Nanobody design against a SusE domain protein

An aspartate stands out on one strand of the target, a negative charge directly after a hydrophobic run of isoleucine, valine and leucine. The target is a SusE outer membrane protein domain-containing protein from Flavobacteriia, and the binder is a nanobody. All structures here, and all verdicts on whether a change helps, harms or preserves binding, come from computation rather than measurement.

Target sequence: MSKYNYTLFLLLFLIISCQEIINEENISNDTIQLLAPTNDAILATKQKISFNWEFLSGATNYQLQIATPNFAAANQIVLDTLIGGNDFAVDSLAAKSYEWRVKGFNSAFETAYTSNAFSVE

Starting nanobody: QVQLQESGGGLVQAGGSLRLSCAASGSIFRFTVMGWYRQAPGKEREFVAGITRDGFTGYADSVKGRFTISRDNAKNTVYLQMNSLKPEDTAVYYCAVAPSGLILDNLDAYEGYDYWGQGTQVTVSS

The predicted pose of the binder on its target:
């Protein structure tokens, strides 16, 4: 068997391996559209709170965070979780002021956070 | 499946410094929380420091002001800079990570870590 058959086979194998490198949509300039709670929403205590945002093409996951009273002044992060879908619910929150935010990401890129404030009374 | 690679432990004199690092690798999810715990001989494992993906930190009271936690999200790596080391800091230090989880209180009470390193020995001589 000739040396050229090995060389051609190795070159073909390398070409196939390189095709997997660049497959992620660059979403870094995209914005997450928050749906609910809307900015400055006032919610009742002891009720389920649903957090919803629009699906972003190119995002495979989202990071959802909640802080009290907000992220700028926060000593406490109430929630920090990764979500495969575009919604999440908590059973209830204590009567306080909150800020929630979402970013989308994939294996290579991520958006900025988009934030809304809300309160529970 | 997550693999953790700890480094930076060793022997140091009191008042000295060490920097621990822990690289987390895996094919699933970015890590929400990364942290350090320690266990001295005959004692229970205790929280040292934790950090969220966005850089919110928590420290045990015994290390505040002396230790600094940081992370590099692109490398899935957490660091612990330990300054002004005391003999009481002698322990095996464990890296811990959570690929997803809820933080409903503070990081020193967080118990949702799914993956733990093998540990690295830190010994502080007097």
């Amino acid at each position: 068997m000739s040396k050229y058959n090995y060389t051609l086979f190795l070159l073909l194998f390398l070409i196939i391996s390189c095709q997997e490198i660049i497959n992620e949509e660059n979403i870094s300039n995209d914005t997450i559209q928050l749906l609910a709670p809307t900015n400055d929403a006032i919610l009742a205590t002891k009720q389920k709170i649903s957090f919803n945002w629009e699906f972003l093409s190119g995002a495979t996951n989202y990071q959802l965070q909640i802080a009290t009273p907000n992220f700028a002044a926060a000593n406490q992060i109430v929630l920090d979780t990764l979500i495969g879908g575009n919604d999440f619910a908590v059973d209830s929150l204590a009567a306080k002021s909150y800020e929630w935010r979402v970013k989308g990401f994939n294996s290579a890129f991520e958006t900025a956070y988009t934030s809304n404030a809300f309160s529970v009374e | 499946q997550v693999q953790l690679q700890e480094s930076g432990g060793g022997l140091v004199q009191a008042g000295g410094s060490l920097r621990l690092s822990c690289a987390a690798s895996g094919s699933i999810f970015r890590f929400t929380v990364m942290g350090w715990y320690r266990q001295a001989p005959g004692k229970e494992r205790e929280f040292v420091a934790g950090i969220t993906r966005d850089g919110f930190t928590g420290y045990a009271d015994s290390v505040k002001g002396r230790f600094t936690i940081s992370r590099d999200n692109a490398k899935n790596t957490v660091y612990l800079q330990m300054n002004s080391l005391k003999p009481e800091d002698t322990a095996v230090y464990y890296c811990a990570v959570a690929p997803s989880g809820l933080i409903l209180d503070n990081l020193d009470a967080y118990e949702g870590y799914d993956y733990w390193g093998q540990g690295t020995q830190v010994t502080v001589s007097s």

Numbering runs sequentially along each chain, not by an antibody scheme, making that aspartate the target's Asp80. Residues belong to the nanobody unless assigned to the target, and the changes fall in its binding loops, CDR1, CDR2 and CDR3. The starting design has no reliable predicted placement on the target.

What happens when the starting design receives D54E in CDR2 and G101V, I103N and A109P in CDR3?

Result: Predicted affinity is higher, and this becomes the best design so far. Val101 and Asn103 make backbone hydrogen bonds with the target's Asp80 and Val78, respectively, as paired strands do. Asn103 also bonds to target Gln76. Glu54 hydrogen-bonds to the target's Gln65 and Tyr113 but lies near the like charge of its Asp80, while Pro109 makes no lasting contact. Valine may favor an extended backbone, though no change is tested alone.

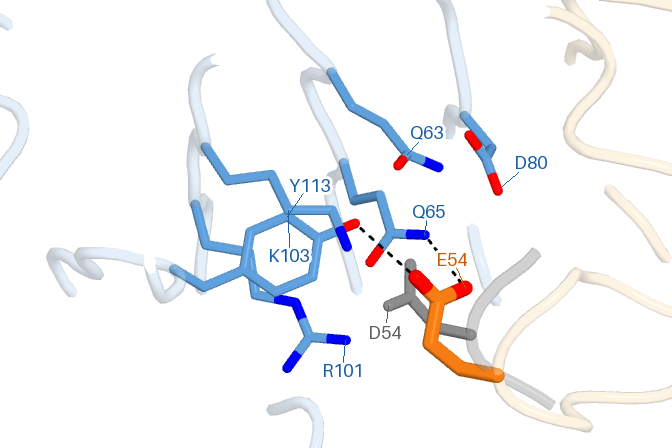
D54E, with the old side chain gray, the new one orange and target residues, including Gln65, Asp80 and Tyr113, blue. Dashes in these pictures mark polar contacts in a single prediction; the description keeps to bonds found in a majority of the models.

What follows from adding I28F and T32F in CDR1 and L102R in CDR3?

Result: The modelled interface improves greatly, and all three changes are kept. Phe32 rests against the target's Leu82, which threonine only grazed, and the unchanged Phe31 gains packing against target Gln63 and Glu110. Phe28 has no steady partner, and Arg102, like leucine before it, just brushes target Val78 and Leu79. Fuller CDR1 packing is a plausible cause.

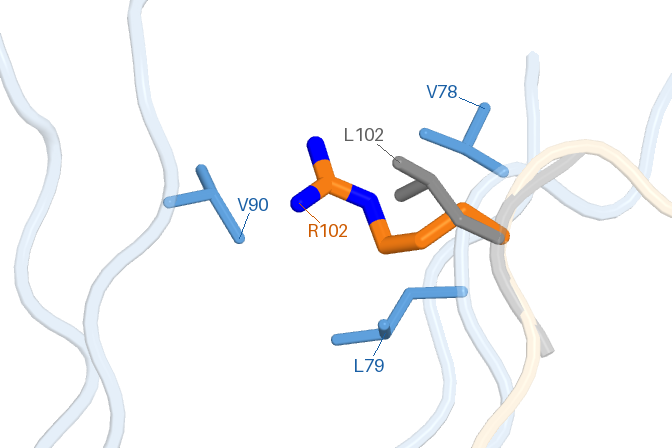
L102R beside the target's Val78, Leu79 and Val90.

How does a candidate with F31L, F32L and V33D in CDR1 and L104M in CDR3 compare?

Result: Predicted affinity is far lower, and the candidate is dropped. It has no dependable placement. It removes the rings that covered the target's Leu82 and Phe105 and alters the leucine against target Ile77. Val33 lay against target Asp80, so an aspartate there might also be repelled.

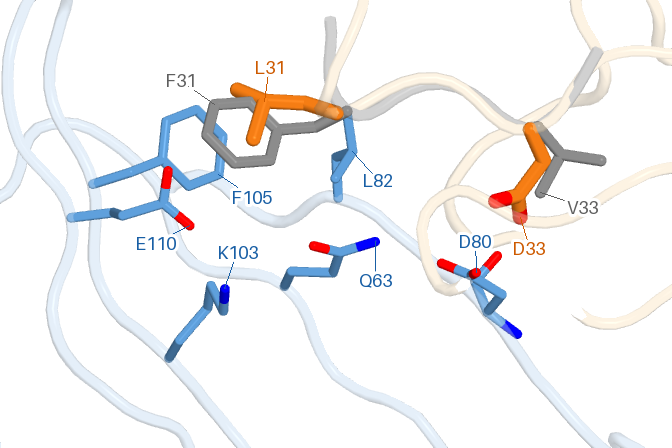
F31L and V33D laid onto the earlier pose, near target Asp80, Leu82 and Phe105.

What do E54D in CDR2 and R102Y in CDR3 do together?

Result: The modelled interface deteriorates, so the pair is not kept. Asp54 retains the hydrogen bonds to the target's Gln65 and Tyr113, packs against that tyrosine and forms a salt bridge with target Arg101. Tyr102 settles against target Leu79. These contacts look favorable and do not explain the loss.

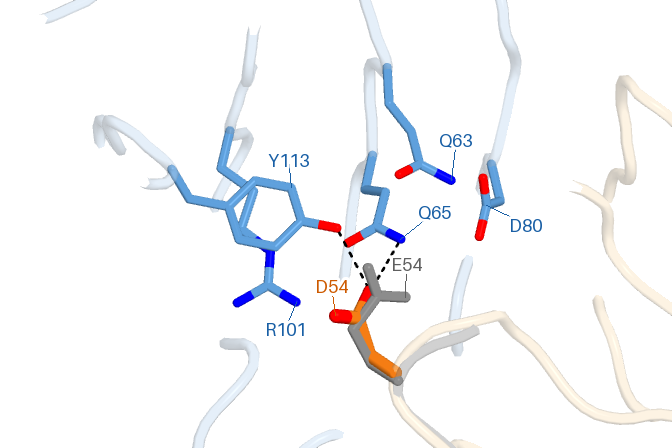
E54D among the target's Gln65, Asp80, Arg101 and Tyr113.

What if E54D comes instead with its CDR2 neighbors T52S and R53S?

Result: Predicted affinity is much lower, and the best design so far stands. Asp54 again pairs with target Arg101, and position 52 still only skims target Asp80. Ser53 hydrogen-bonds to the target's Gln63 but gives up arginine's salt bridge with target Glu110, which may be the costly exchange.

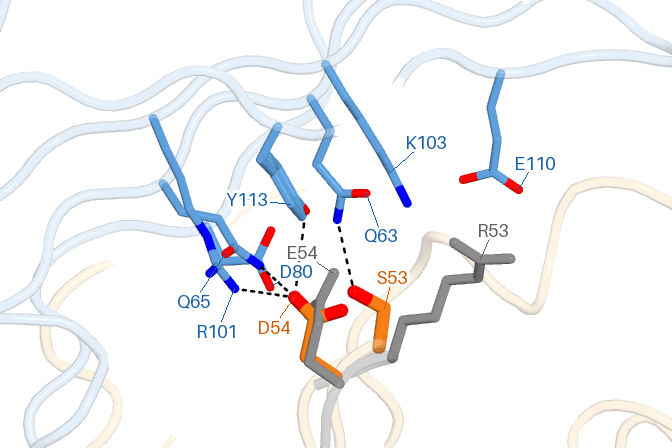
E54D and R53S with target Gln63, Arg101, Glu110 and Tyr113.

How do R30N in CDR1, E54F in CDR2, and P99A and R102F in CDR3 fare?

Result: The modelled interface deteriorates sharply, leaving no trustworthy pose, and the changes are discarded. Phenylalanine cannot supply Glu54's side-chain hydrogen bonds, and alanine offers less surface than Pro99 did against target Leu82. Either could matter; Arg30 and Arg102 had only glancing contacts.

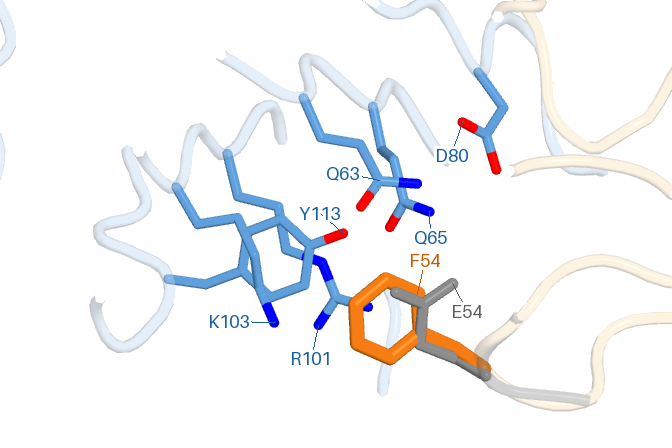
E54F laid onto the earlier pose, among target Gln65, Asp80 and Tyr113.

What comes of F32A in CDR1 with L104K and D105Y in CDR3?

Result: Predicted affinity falls steeply, and this candidate, which cannot be placed reliably, is set aside. Alanine removes the ring that met target Leu82, and lysine brings a charge where Leu104 met target Ile77. Both probably suit these hydrophobic partners poorly. Asp105 had only brushed target Gln76.

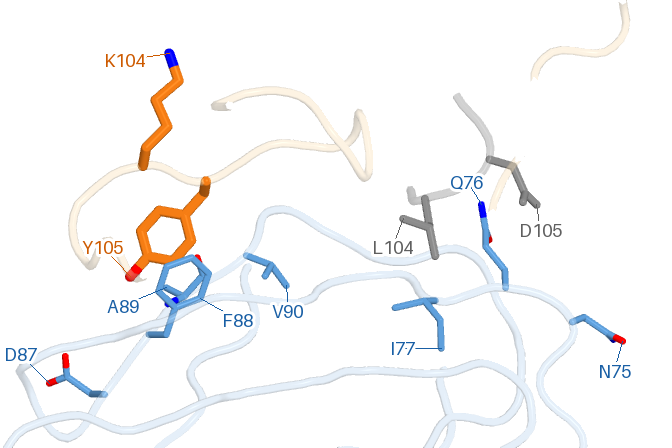
D105Y and L104K laid onto the earlier pose, near target Gln76, Ile77 and Phe88.

What is the effect of F56L in CDR2 with N103T in CDR3?

Result: Predicted affinity is far lower, the pose becomes uncertain, and neither change stays. Phe56 had covered a hydrophobic patch of the target's Phe71, Ala74 and Ile77, which leucine may fill less well. Threonine may also fail to reach target Gln76 as Asn103 did.

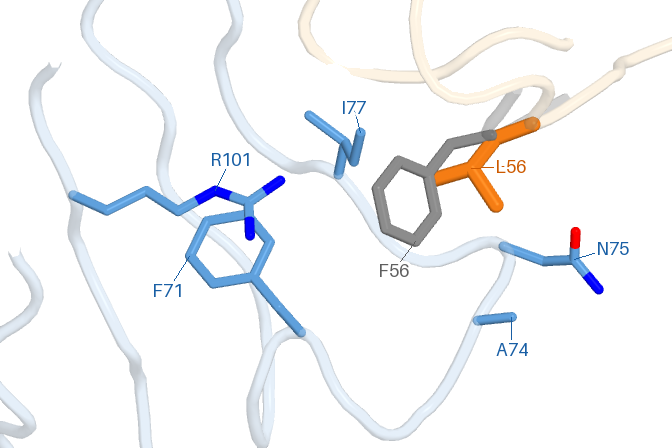
F56L beside the target's Phe71, Ala74 and Ile77.

How does F29V in CDR1 work out alongside E54D in CDR2?

Result: The modelled interface improves, making this the best design so far. The shorter Asp54 keeps its hydrogen bonds, packs against target Tyr113 and trades closeness to target Asp80 for a salt bridge with target Arg101. Position 29 has no steady contact before or after, but neighboring Phe28 now meets target Asn106. Since E54D also appears in poorer candidates, the accompanying changes seem to matter.

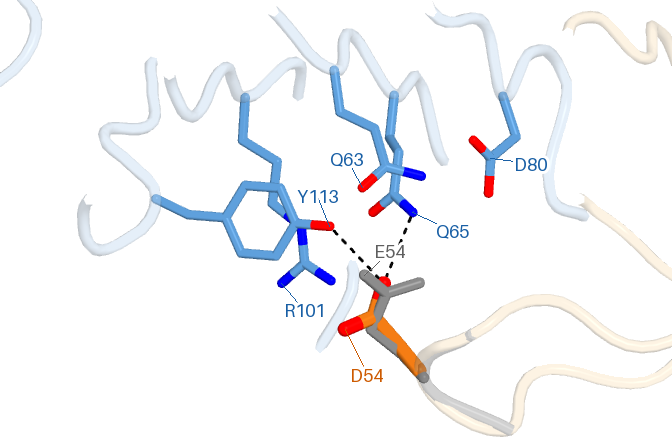
E54D with target Gln65, Asp80, Arg101 and Tyr113.

What do T52S in CDR2 and D108E in CDR3 bring to this design?

Result: Predicted affinity is essentially unchanged, and the pair is not adopted. Ser52 only grazes target Asp80, where Thr52 packed, and position 108 still lacks a steady partner. Arg102 loses its packing against target Leu79, while Tyr110 gains contact with the target's Phe88 and a hydrogen bond to its Ala89 backbone. Gains and losses may cancel.

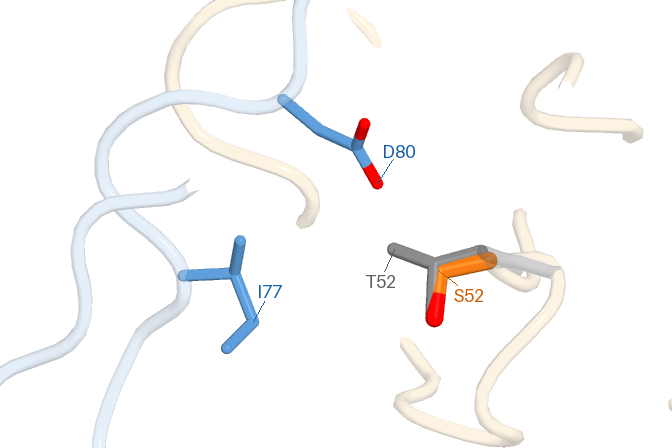
T52S near the target's Ile77 and Asp80.

What happens with a change in each loop: F31K, D54S and S100Y?

Result: The modelled interface deteriorates severely, with no clear pose, and the candidate is rejected. Lysine replaces a ring nestled against the target's Leu82 and Phe105, and serine lacks the charge that paired with target Arg101. Tyrosine may be too bulky where Ser100 hydrogen-bonded to target Thr81.

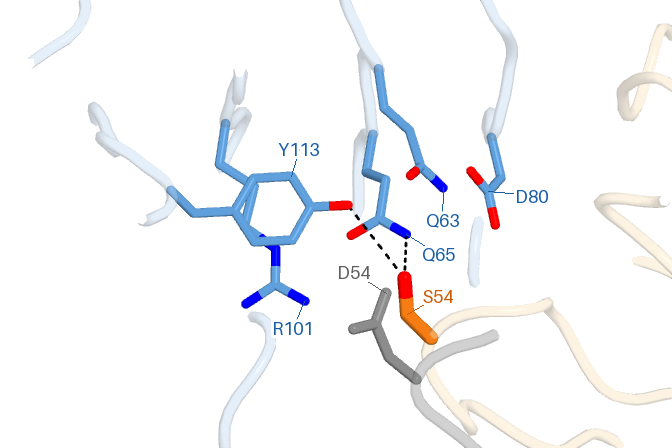
D54S among target Gln65, Arg101 and Tyr113.

Where do F32V in CDR1, D54E in CDR2, and R102Y and L104I in CDR3 lead?

Result: Predicted affinity is much lower, so none is retained. Val32 scarcely reaches target Leu82, and Glu54 loses the salt bridge and again approaches target Asp80. Phe28 and Phe31 lose packing against the target's Asn106 and Gln63, respectively. Ile104 preserves leucine's contacts and Tyr102 adds packing against target Val78, apparently without compensating.

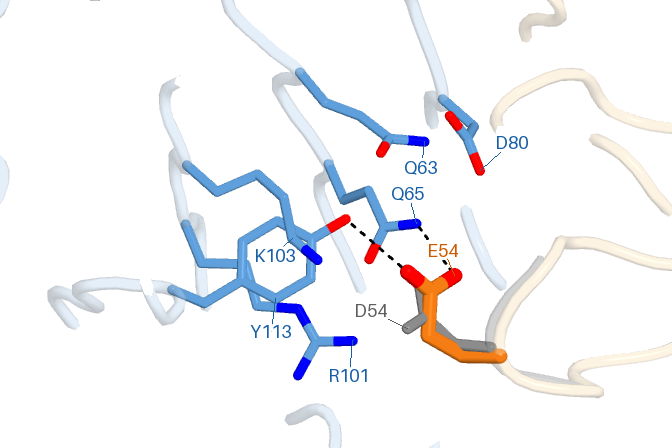
D54E beside the target's Gln65, Asp80, Arg101 and Tyr113.

What about D54R in CDR2 with S100K in CDR3?

Result: The modelled interface deteriorates greatly, no convincing pose emerges, and both changes are dropped. Arg54 would face the like charge of target Arg101, with which aspartate paired. Lysine may be too long to reproduce Ser100's close fit with target Thr81.

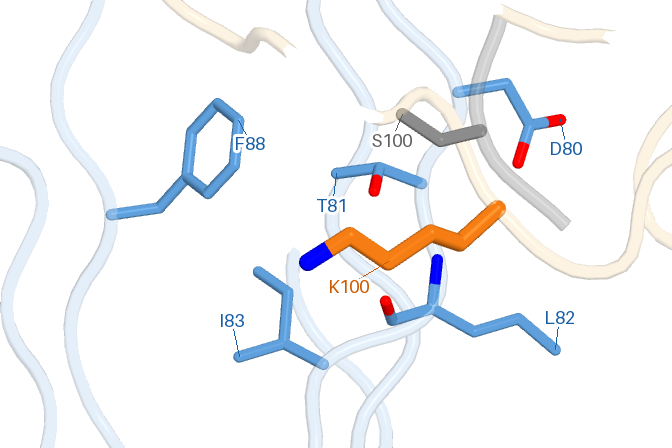
S100K laid onto the earlier pose, near target Asp80, Thr81 and Leu82.

How does the design respond to F28W and F31Y in CDR1 plus R53T and D54P in CDR2?

Result: A large drop in predicted affinity rules the candidate out, and its placement is unresolved. The CDR2 changes remove the charges that paired with target Glu110 and Arg101. The enlarged aromatic side chains might also crowd target Phe105, but their effect cannot be separated.

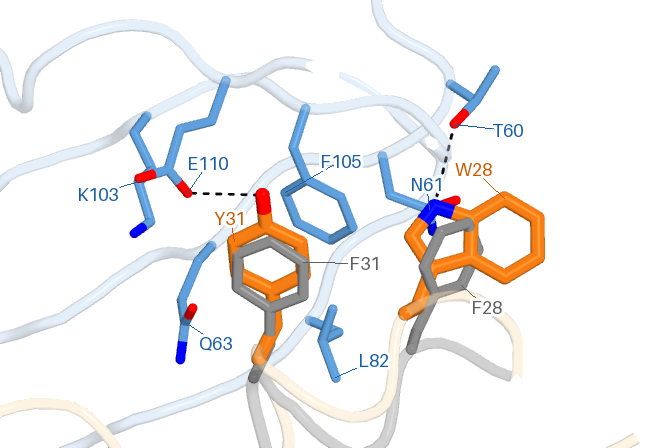
F31Y and F28W near the target's Gln63, Leu82, Phe105 and Glu110.

What does D54P do when combined with F28L and F31D in CDR1?

Result: Predicted affinity is far lower, and this candidate, lacking a reliable pose, is discarded. Both rings that met target Phe105 are gone, and Asp31 would sit near the like charge of target Glu110. Proline can replace neither the hydrogen bonds nor the salt bridge of Asp54. Any of these could contribute.

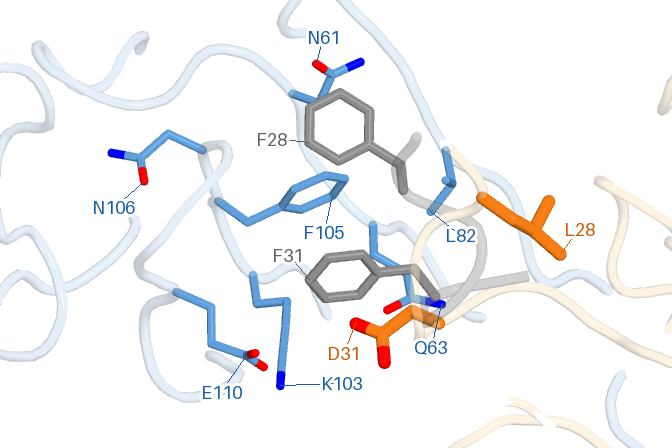
F31D and F28L laid onto the earlier pose, near target Phe105, Asn106 and Glu110.

How do F31M in CDR1 and F56I in CDR2 compare?

Result: The modelled interface deteriorates sharply, and the best design so far stands. Met31 keeps most of phenylalanine's contacts but loses target Glu110, and Ile56 no longer packs against target Ala74. Phe28 also loses target Asn106, although Asn103 gains a backbone hydrogen bond with target Ile77. Hydrophobicity alone seems insufficient for at least one of the changed positions.

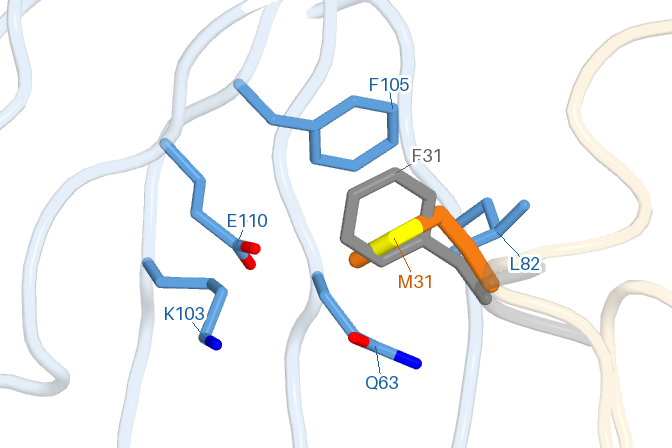
F31M among the target's Gln63, Leu82, Phe105 and Glu110.

What follows from R30I in CDR1, R53K in CDR2 and L104F in CDR3?

Result: Predicted affinity is much lower, the placement is uncertain, and the changes are not kept. Isoleucine cannot make Arg30's hydrogen bonds to the backbone of target Asn106 and Ser107. Lys53 stays positive but may pair less well with target Glu110, and Phe104 may crowd target Ile77.

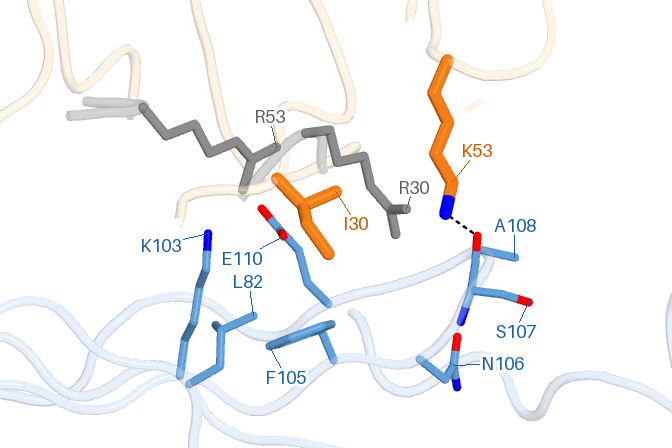
R30I and R53K near target Lys103, Asn106, Ser107 and Glu110.

The best design overall is the candidate made by F29V with E54D, and its predicted affinity is far higher than at the start. It carries I28F, F29V, T32F, G101V, L102R, I103N and A109P, with position 54 back at its original aspartate.

Final nanobody: QVQLQESGGGLVQAGGSLRLSCAASGSFVRFFVMGWYRQAPGKEREFVAGITRDGFTGYADSVKGRFTISRDNAKNTVYLQMNSLKPEDTAVYYCAVAPSVRNLDNLDPYEGYDYWGQGTQVTVSS

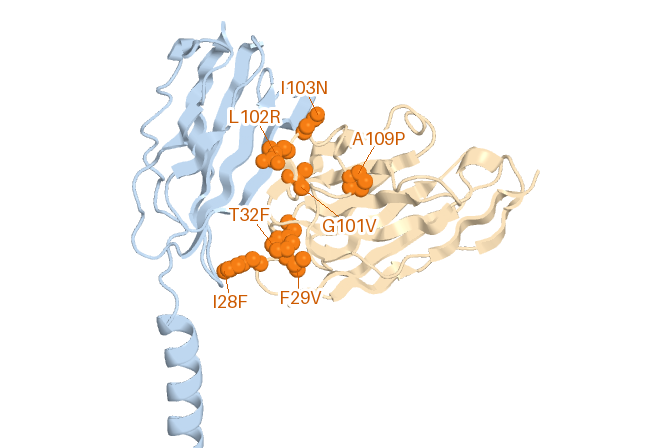
The final complex, with the target pale blue, the nanobody pale orange and side chains that differ from the start as orange spheres.

The predictions favor a CDR3 that pairs with the target strand from Ile77 to Leu82 through the backbones of Pro99, Val101, Asn103 and Leu104. Alongside, a small polar Ser100 suits target Thr81, Asn103 reaches target Gln76, and an aliphatic side chain at 104 meets target Ile77. They also favor phenylalanines at 28, 31 and 32 around target Leu82 and Phe105, another at 56 against target Phe71, Ala74 and Ile77, and Arg30 bonding to the target's loop backbone. In CDR2 they favor matched charges, Arg53 with target Glu110 and the short Asp54 with target Arg101.

Candidates that replace the rings at 31, 32 or 56, remove either CDR2 charge, enlarge position 100 or put a charge at 31, 33 or 104 all have far lower predicted affinity. These are the changes to avoid, though each comes with others and its individual cost remains an inference.